# Designing an antibody against late endosomal/lysosomal adaptor and MAPK and MTOR activator 5

The target, from *Smittium culicis* (possibly one domain of the protein; its residues carry no prefix): MIHNNDIETEHAFARLCQDRSLSDVLVTTSDSAVIHCKGELFTPPQVSDLTLLAKESCQLLARNSAASQPPAHPNNIRVSVIVNNLNISLTPINDTLFTIASKLPRQN

The starting Fv, with heavy (H:) and light (L:) chains each numbered sequentially: VH: EVQLVESGGGLVQPGGSLRLSCAASGFTFSDYSMSWVRQAPGKGPEWVANINGSGGRRHYVDSVKGRFTISRDNAKNSLYLQMNSLRAEDTAVYYCARRYPFLGFFDYWGQGTLVTVSS VL: DIQMTQSPSSLSASVGDRVTVTCRASEFIHYSLNWYQQKPGKAPKVLIYAADDLYSGVPSRFSGSGSGTDFTLTISSLQPEDFATYYCQQQRRLLGTFGQGTKLEIK

The two are predicted to dock like this:
């Protein structure tokens, strides 16, 4: 039973921090304010850009609600991006954004 | 059906206190950030306070910091605004509003409750 | 604070007219702008979010445009039920500010 998003956010952050495949874990508000952070990969401009990408993804979902159907519940979206040797995942949940990064295996 | 019903407004003297309540139904209350938005007569709306779903993060407009406290009881599906040290400029209709997740616009509003601060 | 300036402050038009209302932000807000309609004695209702996305159930005669600092709400063919006051709101930052409104009167 889950009654407190802050507690859920802290537990989720702690669990993600224990995942050794993740080099970075970032939890922000929808206005890019940092709540929790592990790692140093993302600069403030990058956090802002990732937040905008997550918002655009949520807008697509909201836009596709039919006029005759009220929005029942906001959907969670996961956006995955591969950039250089990084796999970045963006997951908006309510008014927070979870951003995680892992390094891809080296190619020889 | 989403419903938001405010109560607790009334006439109060300057320096007094008032507590507003908002009863929510038709949705999973704890999943949503909630806000109080007020509208003085003849004026545009003003976003007064916001609380996230858990109640752990709270934000206030500068003019009410230290005087107003937003809170919620997720077991009772209720949102509250404790207003202390009331001033004439706090006179307004106060709306309970639900925020669309992540995008943050106000998708549902209550009917409003009038607060009048007057000698 | 980000100031939102609406113009005109009031406007009279006839049923069937195309009506345009503008909103200007004091700083760059990307597309983080919402439009609300408020009828007398009622709470506001969202029409448009993210500058140009029509909220579910809002008639298609309403449209939004703009980005950055300058935004426009357009009603393509005014109906009698569109008599209301219209507010823009920035949401670039939490506790986003509203404009002072544009009152639309039907001639």
């Amino acid at each position: 039973m889950i009654h407190n998003n802050d507690i859920e956010t802290e537990h989720a952050f702690a669990r993600l921090c224990q995942d050794r495949s993740l080099s970075d874990v970032l939890v922000t508000t929808s206005d890019s304010a940092v709540i929790h952070c592990k790692g140093e990969l993302f600069t403030p401009p990058q956090v802002s850009d990732l937040t905008l990408l997550a918002k655009e993804s949520c807008q697509l979902l909201a836009r596709n609600s039919a006029a005759s159907q009220p929005p029942a519940h906001p959907n969670n979206i996961r956006v995955s991006v591969i950039v250089n040797n990084l796999n970045i995942s963006l997951t908006p949940i309510n008014d927070t954004l979870f951003t995680i990064a892992s390094k891809l295996p080296r190619q020889n | 059906e989403v419903q938001l019903v405010e109560s607790g407004g009334g006439l109060v003297q300057p320096g007094g206190s008032l507590r507003l309540s908002c009863a929510a139904s038709g949705f999973t209350f704890s999943d949503y950030s909630m806000s109080w938005v007020r509208q003085a007569p003849g004026k545009g709306p003003e976003w007064v306070a916001n609380i996230n779903g858990s109640g752990g993060r709270r934000h206030y407009v500068d003019s009410v910091k230290g005087r107003f406290t937003i809170s919620r009881d997720n077991a009772k599906n209720s949102l509250y605004l404790q207003m202390n040290s009331l001033r004439a400029e706090d006179t307004a209709v106060y709306y309970c509003a639900r925020r669309y997740p992540f995008l943050g616009f106000f998708d549902y509003w209550g009917q409003g409750t009038l607060v009048t601060v007057s000698s | 604070d980000i100031q939102m300036t609406q113009s005109p402050s009031s406007l009279s038009a006839s049923v069937g007219d195309r009506v345009t209302v503008t909103c200007r932000a004091s700083e760059f807000i990307h597309y983080s702008l919402n439009w609300y309609q408020q009828k007398p004695g009622k709470a506001p209702k969202v029409l448009i979010y993210a500058a140009d996305d029509l909220y579910s159930g809002v008639p298609s005669r309403f449209s939004g445009s703009g980005s950055g600092t300058d935004f426009t709400l357009t009603i393509s063919s005014l109906q009698p039920e569109d008599f209301a006051t219209y507010y823009c709101q920035q949401q670039r930052r939490l506790l986003g500010t509203f404009g002072q409104g544009t009152k639309l009167e039907i001639k």

All structures and effects described here are computed predictions of the interface, not measurements.

## Round 1: CDR-L1

With the replacement L:Tyr31Trp, predicted affinity for the target falls sharply. The tyrosine rests against Gln59 on a target helix, whereas the tryptophan variant cannot be placed reliably on the target. The larger indole may not fit there. The starting design remains the parent sequence, the best so far and the base for the next round.

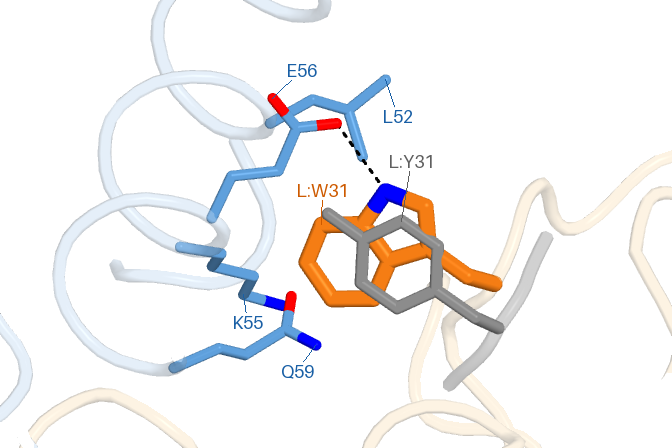
L:Tyr31Trp near target Lys55, Glu56 and Gln59, with the old side chain gray, the new one orange and target residues blue. Each close-up shows one of several predicted models, with close polar atoms joined by dashes; a bond that most other predictions lack is treated as absent in the text.

## Round 2: CDR-H2

Status of H:Gly56Arg: predicted affinity is diminished versus the parent sequence. The glycine only grazes Asp6. Arginine might seem a natural partner for that acid, but no dependable binding geometry emerges. The loop may need glycine's backbone freedom, and glycine stays.

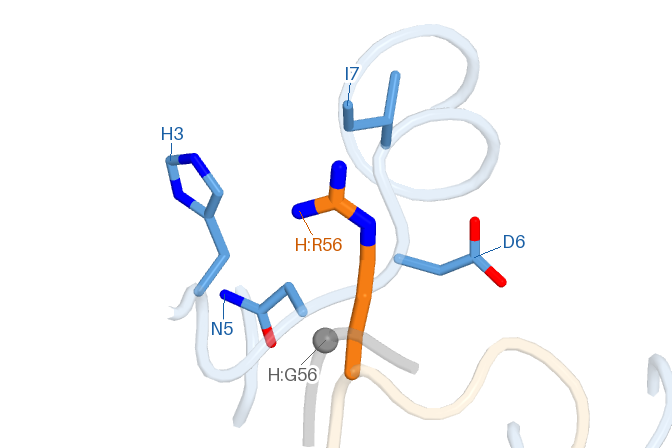
H:Gly56Arg near target Asn5, Asp6 and Ile7.

## Round 3: CDR-H1, CDR-H2 and CDR-L2

Given H:Ser30Asn, H:Gly56Asp, L:Asp53Asn and L:Ser56Thr, modelled binding drops steeply. In the parent sequence, H:Ser30 has no stable partner, L:Asp53 bonds to Gln59 and Arg63, and L:Ser56 hydrogen-bonds to the backbone of Ala66 and Gln69. The variant gives up the charge that pairs with Arg63 and puts an acid near Asp6. Either could hurt, but its placement is too uncertain to tell. It is discarded.

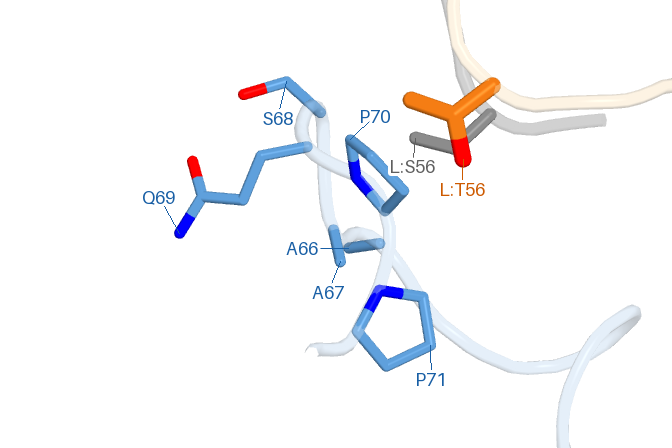
L:Ser56Thr near target Ala66, Gln69 and Pro71.

## Round 4: CDR-H3

The H:Leu103Phe mutant looks like a step backward in the prediction. Leucine lies along a target helix, against Lys55, Cys58 and Gln59. With phenylalanine, the complex is no longer modelled convincingly, perhaps because a rigid ring fits this surface less well. Leucine is kept.

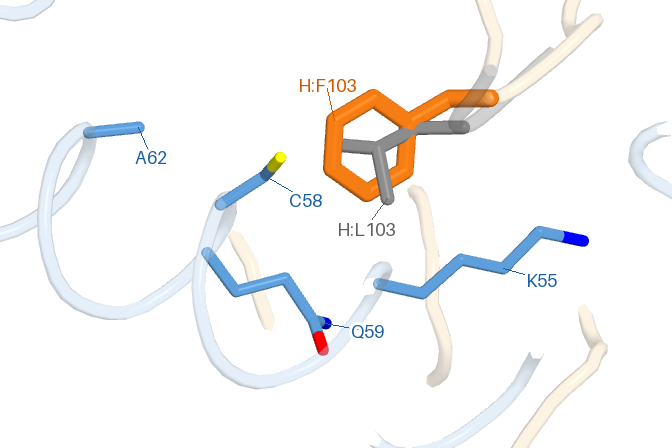
H:Leu103Phe beside target Lys55, Cys58 and Gln59.

## Round 5: CDR-H2, CDR-H3 and CDR-L3

The effect of H:Ser54Val, H:Arg57Glu, H:Tyr100Asn and L:Gln91His on predicted binding is a large reduction. H:Ser54 and H:Arg57 both bond to Asp6 in the parent sequence, while the other two positions only skim the target. Removing those bonds and adding a like charge could repel Asp6, though no trustworthy model of the variant confirms it. None is carried forward.

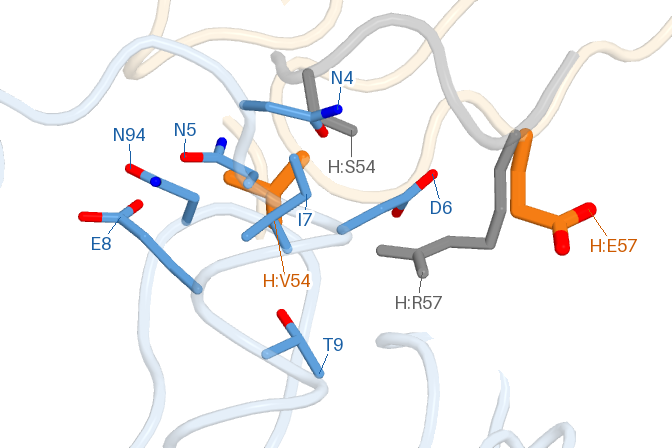
H:Ser54Val and H:Arg57Glu near target Asn5, Asp6 and Thr9, with the variant laid onto the earlier design's pose.

## Round 6: CDR-H2, CDR-H3 and the light framework

With H:Asn52Ser, H:Pro101Asp and L:Tyr49Phe, predicted affinity falls a long way. The original residues hydrogen-bond to Asp6, rest on Pro74 and touch Ala62, respectively. The variant's position is unresolved. One possible cause is the exchange of a loop-stiffening proline for an acid near Asp95. The parent sequence stands.

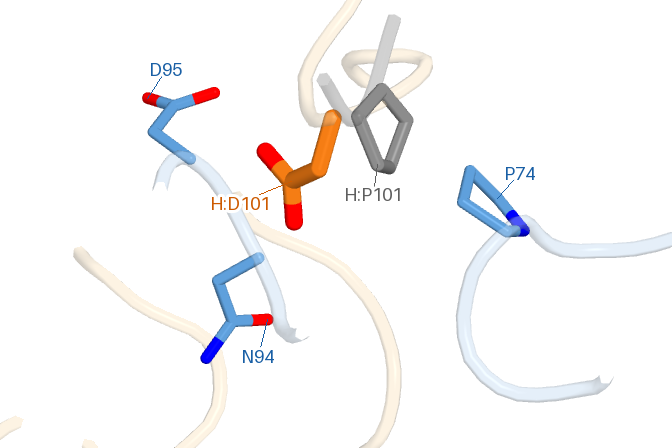
H:Pro101Asp near target Pro74, Asn94 and Asp95.

## Round 7: CDR-H2

Status of H:Arg57Ile: predicted affinity is improved over the parent sequence. Arginine forms a salt bridge with Asp6 and leans on Ile35; isoleucine instead meets Thr29 on a target strand.

The whole binder shifts. H:Asn52 loses its bond to Asp6, but the H:Gly53 backbone bonds to Asp95, H:Asp31 settles against Asn94, and H:Arg99 pairs with target Asp31. The benefit may come from this new seating more than from isoleucine itself. The variant becomes the parent sequence.

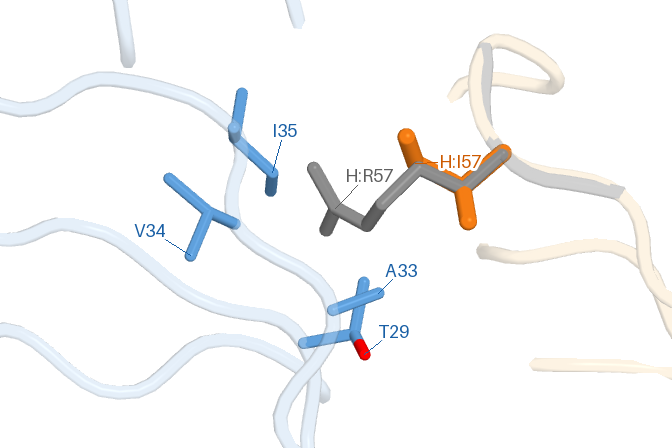
H:Arg57Ile near target Thr29, Ala33 and Ile35, with the old binder laid onto the new pose.

## Round 8: CDR-H2, CDR-H3, CDR-L1 and CDR-L2

Given H:Ser54Leu, H:Tyr100His, L:Ser32Phe and L:Asp52Ser, computed binding drops heavily. The replacements alter residues that bond to Asp6 (H:Ser54), the Pro71 backbone (H:Tyr100) and Arg63 (L:Asp52), and add bulk near Leu52 (L:Ser32). The variant has no reliable placement, so the cause cannot be singled out. It is set aside.

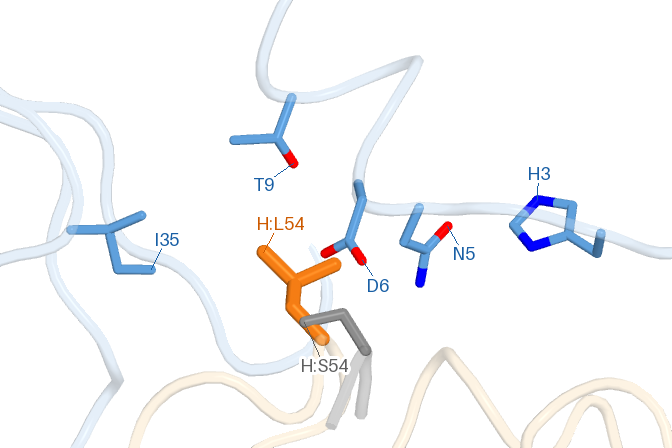
H:Ser54Leu near target Asn5, Asp6 and Thr9.

## Round 9: CDR-H2 and CDR-H3

The mutant combining H:Asn52Leu, H:Gly55Tyr and H:Phe102Trp looks like an improvement in the model. H:Leu52 keeps asparagine's contact with Thr29. Where glycine had no steady partner, H:Tyr55 covers Asp6, Thr9, Glu10 and Ile35, hydrogen-bonding to Glu10 and, through its backbone, to Asp6.

H:Trp102 occupies phenylalanine's pocket, lined by target Ser30, Ala54, Lys55, Cys58, Pro92 and Leu97. It also reaches Thr51 and Thr96 and bonds to the Asn94 backbone. Meanwhile, H:Ser54 switches from Asp6 to Asp95. Both new rings offer nonpolar surface plus a hydrogen-bonding group, which plausibly helps, though the credit is shared. All three replacements enter the parent sequence.

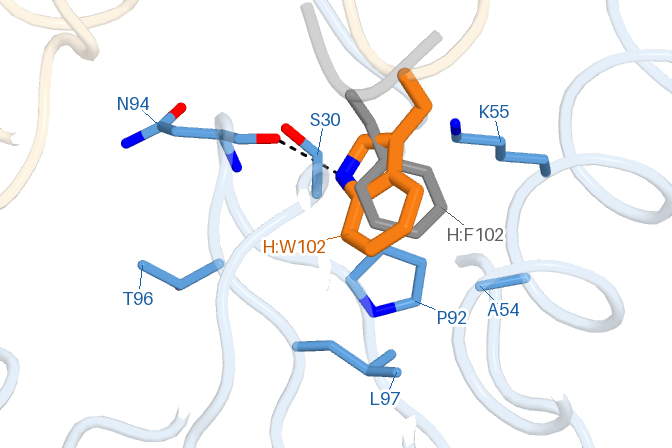
H:Phe102Trp among target Ala54, Lys55, Pro92, Asn94 and Leu97.

## Round 10: CDR-H2

The effect of H:Ser54Val on predicted binding is about neutral. Serine's hydrogen bonds to Asp95 give way to a valine contact with Asn5. The H:Ser33 backbone picks up Asp95, which may offset the loss. The parent sequence keeps serine.

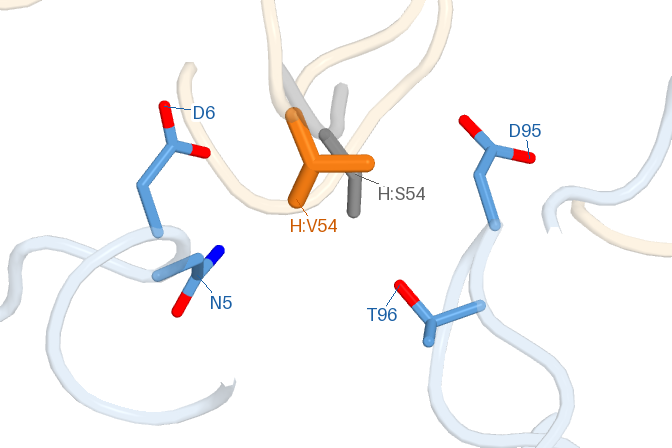
H:Ser54Val near target Asn5, Asp6 and Asp95.

## Round 11: CDR-H2

With H:Ile57Arg, predicted affinity rises. Isoleucine by now only brushes Thr29, Ala33 and Ile35. The restored arginine lies against Ala33 and forms a salt bridge with target Asp31, rather than with its original partner, Asp6.

This reverses round 7, yet both steps are favorable, which suggests that a side chain's value depends on how the binder sits. Arginine is carried forward.

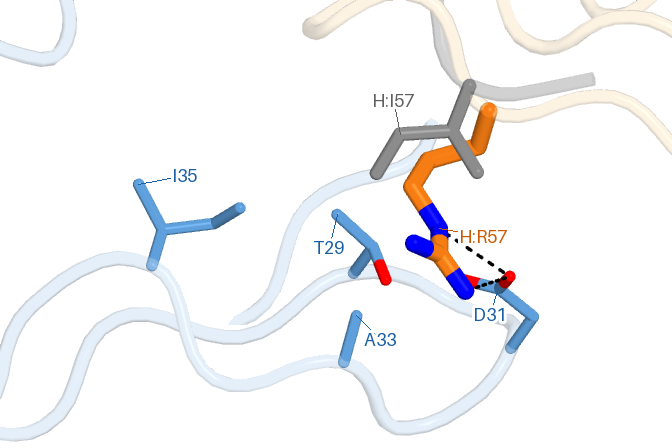
H:Ile57Arg near target Thr29, Asp31 and Ala33.

## Round 12: CDR-H1, CDR-H3 and the light framework

Status of H:Ser30Thr, H:Ser33Tyr, H:Pro101Ile and L:Tyr49Leu: predicted affinity is diminished. H:Thr30 loses serine's bonds to Asn5, H:Ile101 contacts Asp95 instead of Pro74, and L:Leu49 gives up Ala62 and Pro71. H:Tyr33 gains a hydrogen bond to target Ser30, but H:Asp31 leaves Asn5 and Asn94 for His73. The new contacts apparently do not repay the losses, and the parent sequence is unchanged.

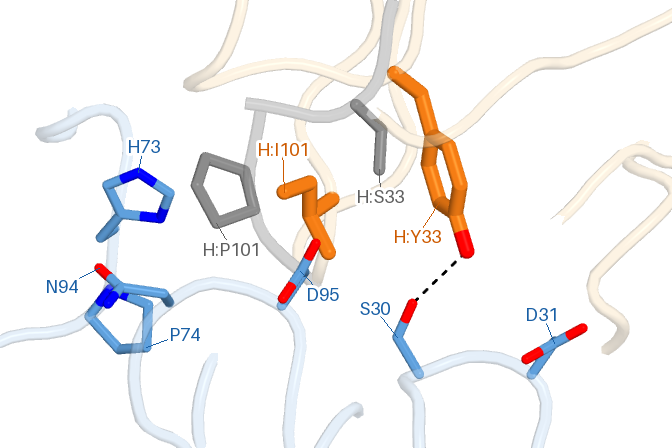
H:Pro101Ile and H:Ser33Tyr near target Ser30, Pro74 and Asp95.

## Round 13: CDR-H2

Given H:Tyr55Leu, modelled binding drops. Leucine preserves the backbone bond to Asp6 and the contact with Ile35, but loses the packing against Asp6 and Thr9 and the hydrogen bond to Glu10. This lone replacement suggests that the site rewards tyrosine's broad ring and hydroxyl beyond simple hydrophobicity. Tyrosine stays.

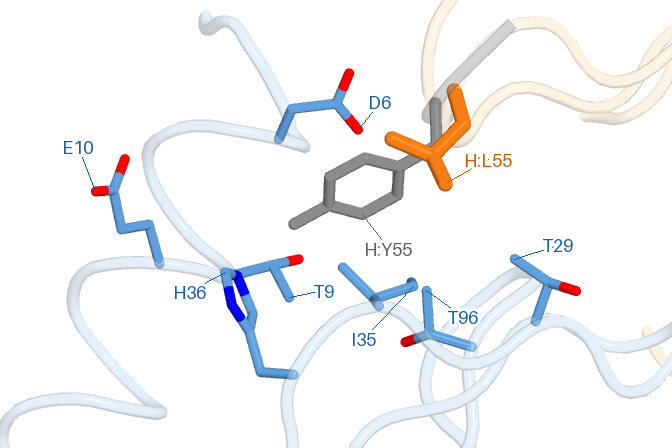
H:Tyr55Leu near target Asp6, Thr9, Glu10 and Ile35.

## Round 14: CDR-H1 and CDR-H2

The mutant carrying H:Asp31Asn, H:Ser33Arg, H:Leu52Gly and H:Tyr55Leu looks like a long step backward in the prediction. Besides repeating round 13, it removes the leucine against Thr29 and Asp95, neutralizes the partner of Asn5 and Asn94, and adds a long arginine near Asp95. No credible complex results, so the further damage cannot be assigned. The variant is dropped.

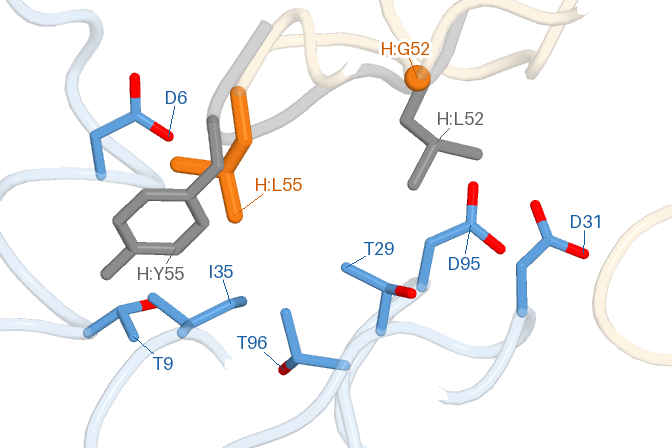
H:Tyr55Leu and H:Leu52Gly near target Thr9, Thr29, Ile35 and Asp95.

## Round 15: CDR-H2, CDR-H3, CDR-L2 and CDR-L3

The effect of H:Ser54Val, H:Phe106Tyr, L:Asp53Val and L:Arg92Pro on predicted binding is an improvement. H:Val54 touches Asp95 instead of hydrogen-bonding to it, while that acid gains a bond from the H:Ser33 backbone and a salt bridge with H:Arg99. L:Val53 trades the Arg63 salt bridge for packing against Ala62 and Arg63.

L:Pro92 just reaches Leu52 and Lys55, and position H:106 has no stable target contact before or after. Since H:Ser54Val alone is neutral in round 10, the gain probably involves the other replacements, though the contacts do not show which. All four join the parent sequence.

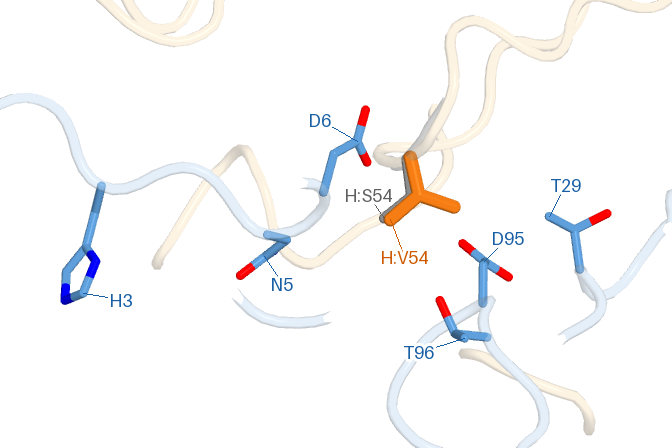
H:Ser54Val near target Asn5, Thr29 and Asp95.

## Round 16: CDR-H2, CDR-H3 and CDR-L2

With H:Tyr55Leu, H:Arg99Glu, H:Tyr100Gln and L:Tyr55Glu, predicted affinity falls. H:Leu55 again loses Thr9 and Glu10. H:Glu99 cannot keep the salt bridge to Asp95, and H:Gln100 only grazes Pro74, where tyrosine covers Pro71 and Pro74 and bonds to the His73 backbone. Position L:55 has no lasting contact either way. The heavy-chain losses probably explain the decline, and the variant is not kept.

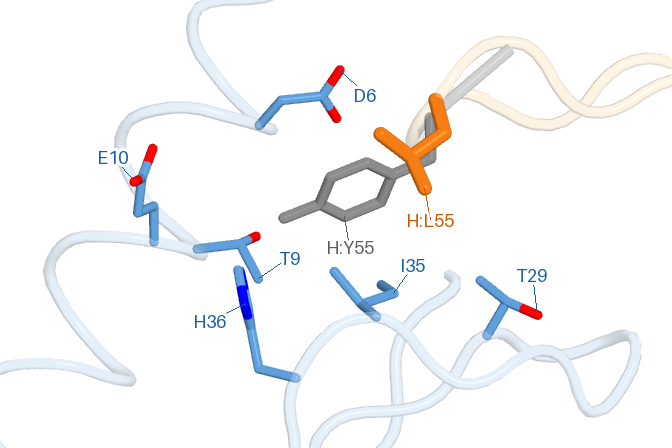
H:Tyr55Leu near target Asp6, Thr9, Glu10 and Ile35.

## What the target wants from a binder

The best design overall comes from round 15. It has a confidently modelled interface and is predicted to bind far better than the start.

Its sequence: VH: EVQLVESGGGLVQPGGSLRLSCAASGFTFSDYSMSWVRQAPGKGPEWVANILGVYGRRHYVDSVKGRFTISRDNAKNSLYLQMNSLRAEDTAVYYCARRYPWLGFYDYWGQGTLVTVSS VL: DIQMTQSPSSLSASVGDRVTVTCRASEFIHYSLNWYQQKPGKAPKVLIYAADVLYSGVPSRFSGSGSGTDFTLTISSLQPEDFATYYCQQQPRLLGTFGQGTKLEIK

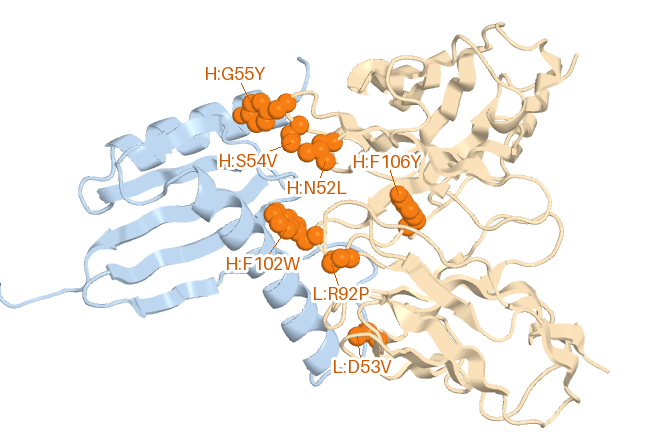
The final complex, with the target pale blue, the binder pale orange and side chains that differ from the start as orange spheres.

The predictions favor a large aromatic at H:102, here tryptophan, in the pocket bounded by Ala54, Lys55, Cys58, Pro92 and Leu97, with leucine beside it at H:103. They favor tyrosine at H:55, spanning Asp6, Thr9, Glu10 and Ile35. H:Tyr100 and H:Pro101 cover the target's proline-rich loop, although neither is tested alone.

Around these anchors, the models pair opposite charges: H:Arg57 with target Asp31 in the final pose, H:Arg99 with Asp95, and L:Asp52 with Arg63. H:Asp31 hydrogen-bonds to Asn5 and Asn94. Compact nonpolar residues are accommodated at H:52, H:54 and L:53.

The single replacements argue against leucine at H:55 and, in the starting pose, against tryptophan at L:31, phenylalanine at H:103 and arginine at H:56. More tentatively, because the evidence comes from combinations, the predictions disfavor acids at H:56, H:57, H:99 and H:101, near the target's own aspartates.